User: How can a nanobody grip a mostly helical surface where leucines and isoleucines lie among charged and polar side chains? The target is FliS, the flagellar secretion chaperone from Pseudomonadota.

Target: MLGYAKSSNLAAYQSAAAHGGVAASDPHRLIVMLLDGALERIATARGCMQRNETAEKARLINRAMSIVGELRNSLDLRNGGQIAANLAELYDYMCRRLLLATTENKVEMLDEVSTLLHEIRSAWLAIAPEGRGR

Starting nanobody: QLQLVESGGGLVQAGGSMRLSCAASGTIILYYMGWHRQAPGKQRELVARIMAAKTDYDDSVKGRFTISRDNTKNTVYLQMNSLKVEDTAVYYCAAVSVLSRSPSGSWDYWGQGTQVTVSS

The two are predicted to dock like this:
């Protein structure tokens, strides 16, 4: 599991995630839902930025930053080794870029973060959860 | 397979500056990127490494060299200032995935190298 904690942070996020009571009992799926939630909000914020919808853009970016923070908080930094440390650094970078994107009003910074999240999502999906296959 | 192509090397006088570029054939966002160098008769050594905001430098180049990256162009740079004759080497770009299980300090992909010659 790409350096993510096995259960404690994921269980809390299952109960508090954007989908609320539709909790995935599968920690692997919960991480995919967080990645997709961040990606969706960034994509929508991109459109808002182009249409100069400043308040909605800021709201969506703040939500995306919160979701990236939850992905970071789900990492097992004690036992996840170098991969967990690398991912934590990368998530911290994404939050800084999202903040700069909204203050500088630069779509390319949103696109950078989206590409990062897509690549992490792709790598996460390539890891078979126990008992689920590919 | 990630392919790396270095450019920007050449002849420069001591005290001068030079910027090396490393163009990658794909997305480098999830990679440690590094510059290594090999002087004649010496072992290849890591000069600088970058992942996200974290940079690491060999002590011999700290304060003189700066590694940076442009993820939208899939390119890594090495800005070399205050060059010395002992910086003369072939410089190699290297990469290893953030998600690789390769041992710490190993690199999976290498460029062909670019010669940097510093004359006195």
């Amino acid at each position: 599991m790409l350096g993510y904690a096995k259960s404690s942070n994921l269980a809390a996020y299952q109960s508090a995630a954007a989908h609320g009571g539709v909790a995935a009992s599968d920690p692997h799926r919960l991480i995919v839902m967080l990645l997709d939630g961040a990606l969706e909000r960034i994509a929508t914020a991109r459109g808002c930025m182009q249409r100069n919808e400043t308040a909605e853009k800021a709201r969506l970016i703040n939500r995306a930053m919160s979701i990236v923070g939850e992905l970071r908080n789900s990492l097992d930094l004690r036992n996840g080794g170098q991969i967990a440390a690398n991912l934590a650094e990368l998530y911290d970078y994404m939050c800084r870029r999202l903040l700069l994107a909204t203050t500088e009003n630069k779509v390319e910074m949103l696109d950078e973060v989206s590409t990062l999240l897509h690549e992490i999502r792709s790598a996460w999906l390539a890891i078979a959860p126990e008992g689920r296959g590919r | 397979q990630l392919q790396l192509v270095e450019s920007g090397g050449g002849l420069v006088q001591a005290g001068g500056s030079m910027r090396l570029s490393c163009a990658a054939s794909g997305t480098i966002i999830l990679y440690y990127m590094g510059w290594h160098r090999q002087a004649p008769g010496k072992q290849r050594e890591l000069v600088a490494r970058i992942m996200a905001a974290k940079t690491d430098y060999d002590d011999s180049v700290k304060g003189r060299f700066t590694i940076s990256r442009d993820n939208t162009k899939n390119t890594v740079y090495l800005q070399m200032n205050s060059l010395k004759v002992e910086d003369t080497a072939v410089y190699y770009c290297a990469a290893v995935s953030v998600l690789s299980r390769s041992p710490s300090g190993s690199w999976d992909y290498w460029g062909q190298g670019t010669q940097v010659t510093v004359s006195s």

Model: It has to cover hydrophobic surface without burying polar groups unpartnered. Structures and outcomes here are computed predictions, with no experimental confirmation. Numbering runs sequentially along each chain, not by an antibody scheme.

In the binder's CDR1, I29 rests on target T115 and L116, L30 meets E119 and I120, and Y32 hydrogen-bonds to N86. In CDR2, M51 and K54 touch target E89, and A52 touches Y93. In CDR3, V98 lies against target N86, and L99 against L87. Each mutant is compared with the parent, the best design so far.

User: What do L30V and V98N do together?

Model: The mutant ranks lower. Valine shortens the side chain facing target E119 and I120, while asparagine makes the one against N86 polar. No reliable pose emerges, and neither substitution can be blamed alone.

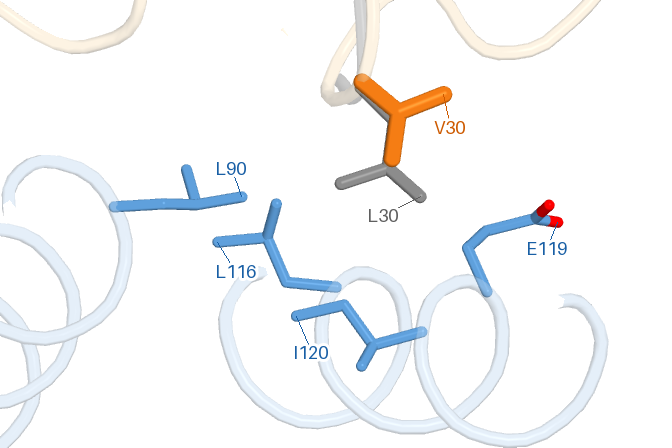
L30V is overlaid on the parent's pose, with the old side chain gray, the new one orange, and target L90, L116, E119 and I120 blue. Here and below, any dashes link polar atoms that lie close in one sampled model; the text follows the consensus of the predictions, so the two can differ.

User: And K54R?

Model: It ranks about level, so lysine stays. Lysine leans on target E89, and arginine forms a salt bridge with it, suggesting that either positive side chain suits this acidic neighbor.

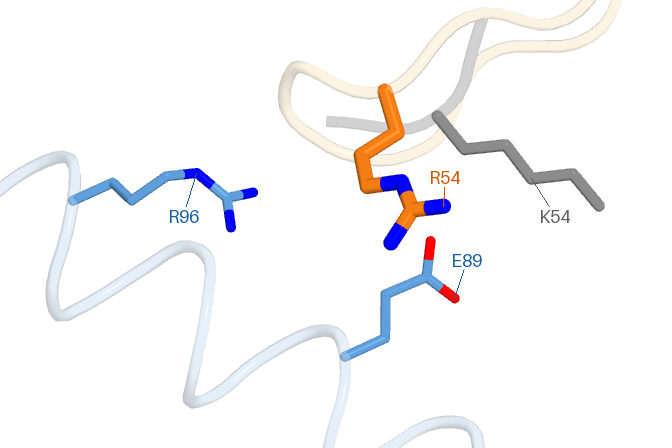
K54R is shown with target E89 and R96.

User: What about T27G, in CDR1?

Model: The ranking hardly moves, and threonine stays. It has no consistent target contact in this parent, which may explain the tolerance, though the mutant's placement is uncertain.

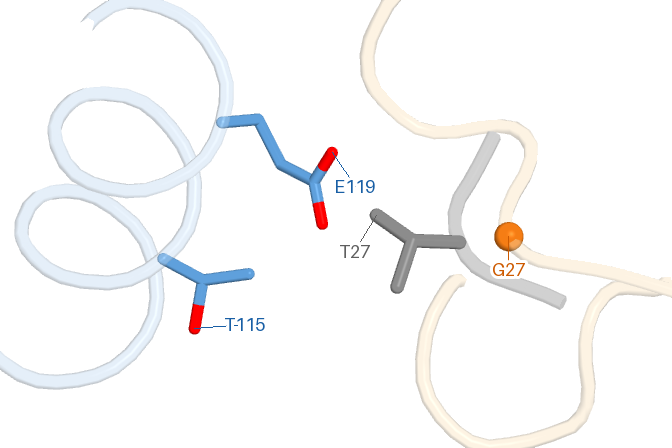
T27G is shown with target T115 and E119.

User: How does L30F with Y32R fare?

Model: It comes out behind in the prediction. A bulky ring replaces the leucine against target E119 and I120, and a flexible cation replaces the tyrosine bonded to N86. Either could disturb the fit, but there is no dependable pose to check.

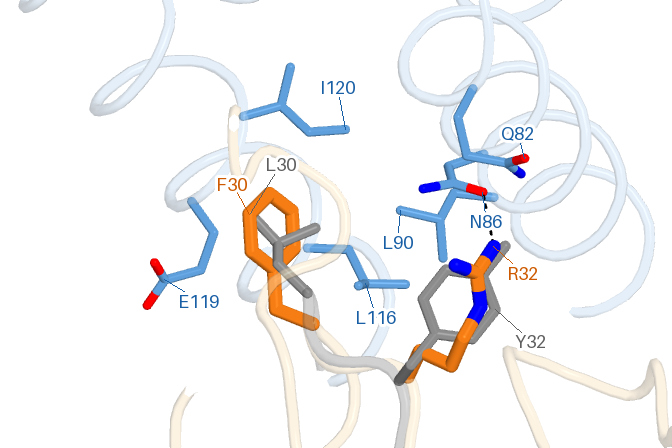
L30F and Y32R appear with target Q82, N86, L90, L116, E119 and I120.

User: And L30E alone?

Model: It is expected to hurt. Leucine's spot beside target E119 and I120 now holds an acid, which E119 may repel. That is an inference, since the mutant cannot be placed reliably.

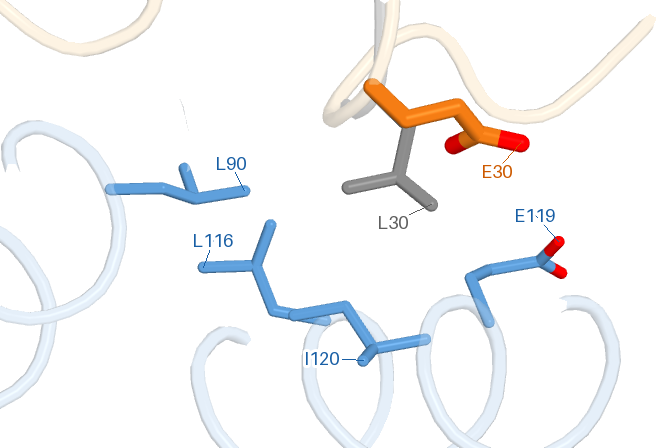
L30E is overlaid on the parent's pose near target L90, L116, E119 and I120.

User: What about L30G with V98I?

Model: This pair ranks lower. Glycine removes the side chain touching target E119 and I120 and may loosen the loop, while isoleucine adds bulk by N86. The pose is uncertain, and their effects cannot be separated.

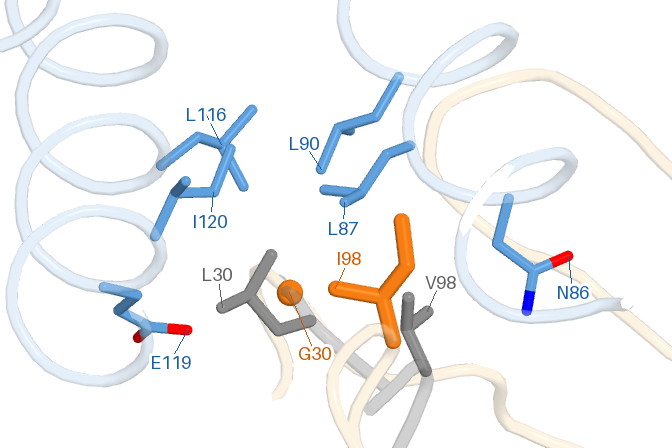
L30G and V98I appear with target N86, L87, L90, L116, E119 and I120.

User: What does Y32F do?

Model: The mutant is predicted to bind worse. Tyrosine both touches and hydrogen-bonds to target N86. Phenylalanine lacks only the hydroxyl, so that bond probably matters, although no trustworthy pose confirms it.

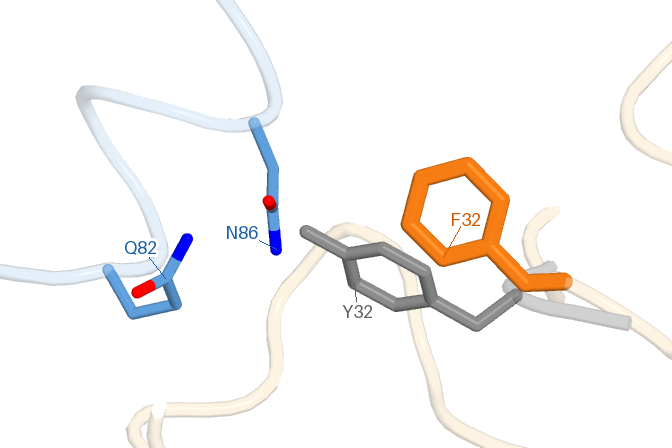
Y32F is shown with target Q82 and N86.

User: And K54R combined with V98I?

Model: The combination ranks lower, with no settled pose. Because K54R alone is about neutral, suspicion falls on V98I, whose extra carbon may not fit where valine meets target N86.

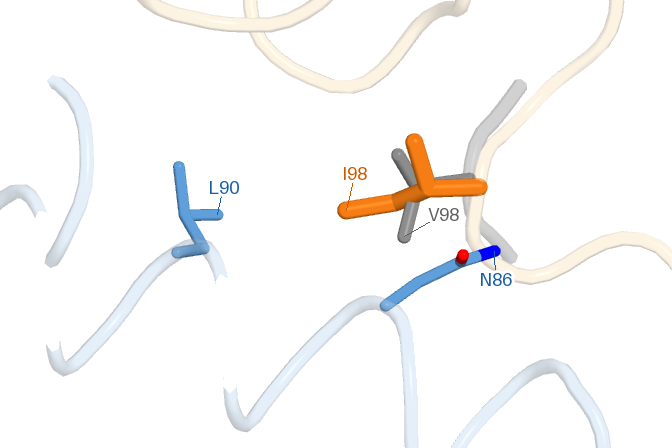
V98I is shown with target N86 and L90.

User: How about A52L?

Model: The prediction puts it behind. Alanine's methyl sits against target Y93, where leucine may be too large, though its new contacts are unresolved. The starting design remains the parent.

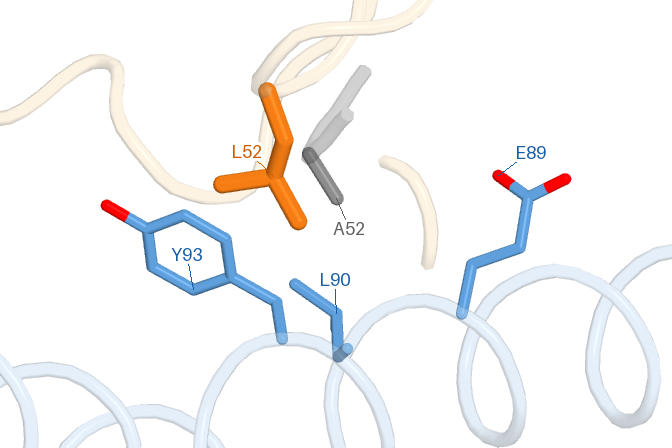
A52L is shown with target E89, L90 and Y93.

User: What does A53D do?

Model: It ranks higher and becomes the parent. Alanine at this CDR2 position has no regular partner, whereas aspartate lies against target Y93 and forms a salt bridge with R96. Matching that positive charge plausibly explains the gain.

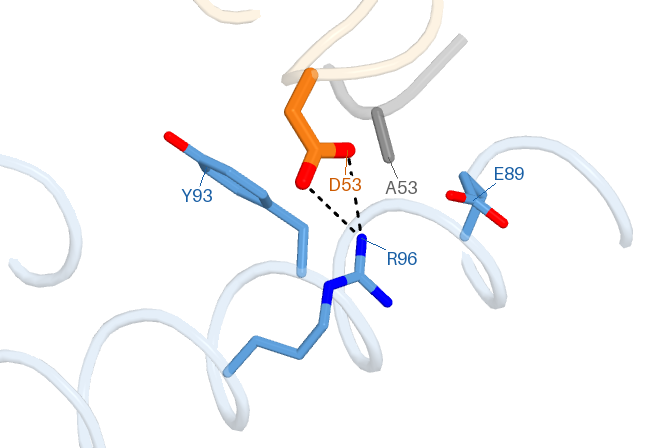
A53D is shown with target E89, Y93 and R96.

User: And T27Y?

Model: It is predicted to bind far worse. In the A53D parent, threonine touches target E119. A large ring may crowd that spot, but without a credible pose the size of the drop is unexplained.

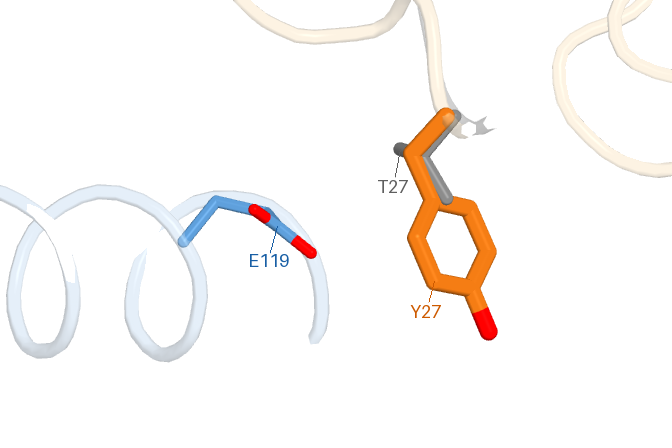
T27Y is shown with target E119.

User: What about T27V?

Model: It comes out about even, so threonine is kept. Valine has a similar shape and retains the contact with target E119, suggesting that the hydroxyl contributes little.

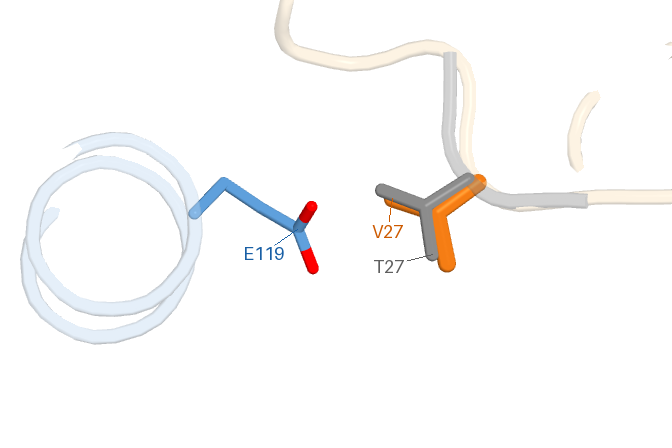
T27V is shown with target E119.

User: How do I29L and L30T fare together?

Model: They come out far ahead in the prediction, and both join the parent. L29 keeps target T115 and L116 and also reaches E112. T30 keeps E119 but gives up I120, while binder Y32 loses its packing against N86.

Leucine's different branching may follow the helix better, and a small, uncharged polar side chain may suit E119. Neither substitution appears alone, so the credit belongs to the pair. Evidently binder position 30 need not be leucine in this setting.

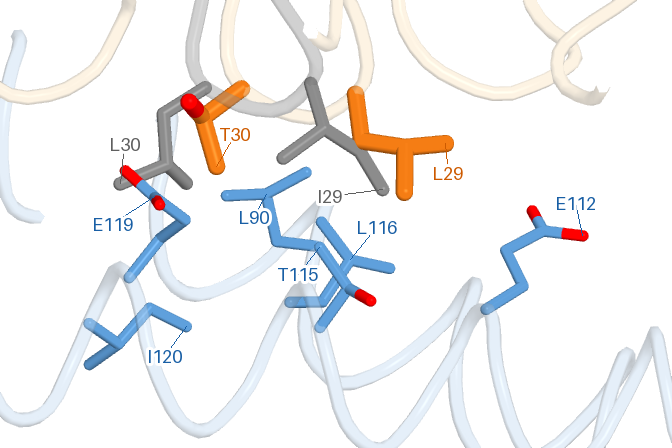
I29L and L30T appear with target L90, E112, T115, L116, E119 and I120.

User: What does L99F do?

Model: It is expected to help and is carried forward. Leucine in this parent contacts target L87, I120 and A123. Phenylalanine keeps those and adds L2 and E119, and binder Y32 settles against N86 again. The ring probably fills this largely hydrophobic patch more completely.

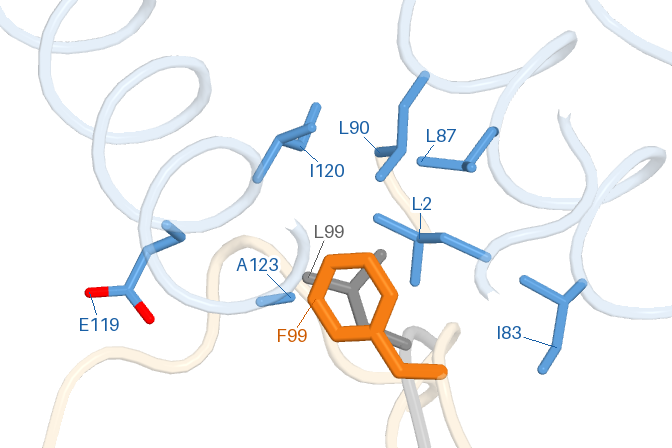
L99F appears with target L2, I83, L87, L90, E119, I120 and A123.

User: And V98T?

Model: It ranks lower, so valine stays. Both residues touch target N86 and L90 and hydrogen-bond to N86 through the backbone, so the contacts do not explain the difference. Burying a hydroxyl beside L90 may be costly.

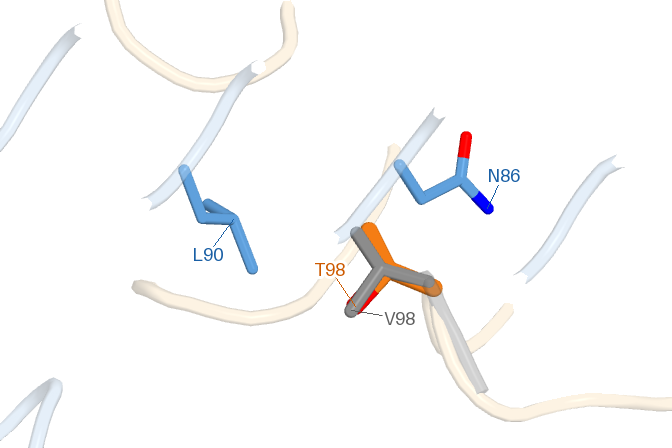
V98T is shown with target N86 and L90.

User: What does A52L do on this parent?

Model: It is predicted to bind worse, and alanine stays. Leucine keeps target Y93 and adds L90 and L116, but binder T27 loses target E119 and binder M51 loses L90. Binder D53 also no longer sits near the like-charged E89, which evidently does not compensate. The bulk may shift the loops, so extra local contacts need not improve the whole interface.

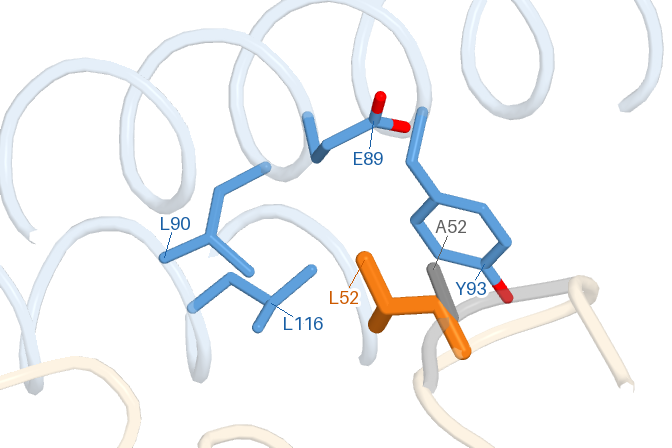
A52L appears with target E89, L90, Y93 and L116.

User: Which design ranks highest overall?

Model: The one carrying I29L, L30T, A53D and L99F. It ranks far higher than the start, with a confidently predicted interface.

Its sequence: QLQLVESGGGLVQAGGSMRLSCAASGTILTYYMGWHRQAPGKQRELVARIMADKTDYDDSVKGRFTISRDNTKNTVYLQMNSLKVEDTAVYYCAAVSVFSRSPSGSWDYWGQGTQVTVSS

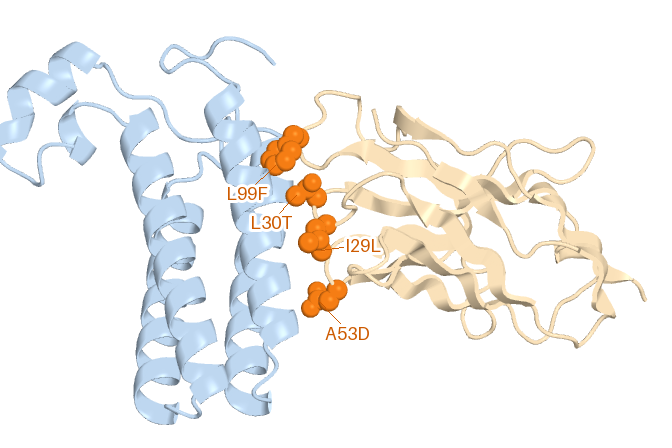
The whole complex shows FliS in pale blue and the nanobody in pale orange, with side chains that differ from the start as orange spheres.

User: So what does this target want from a binder?

Model: The predictions favor hydrophobic CDR3 side chains: aromatic F99 against target L2, L87, I120 and A123, and compact V98 against N86 and L90. In CDR1, they favor L29 paired with T30 along the target helix from E112 to E119, and Y32 with its hydroxyl available for N86. In CDR2, they favor small A52 against target Y93 and complementary charges, with D53 facing R96 and K54 facing E89. Binder M51 also covers target L90, and framework N71 hydrogen-bonds to E112, though neither is varied.

They disfavor bulk at binder positions 27 and 52, an acid at 30, loss of the hydroxyl at 32, and a polar or, probably, larger side chain at 98.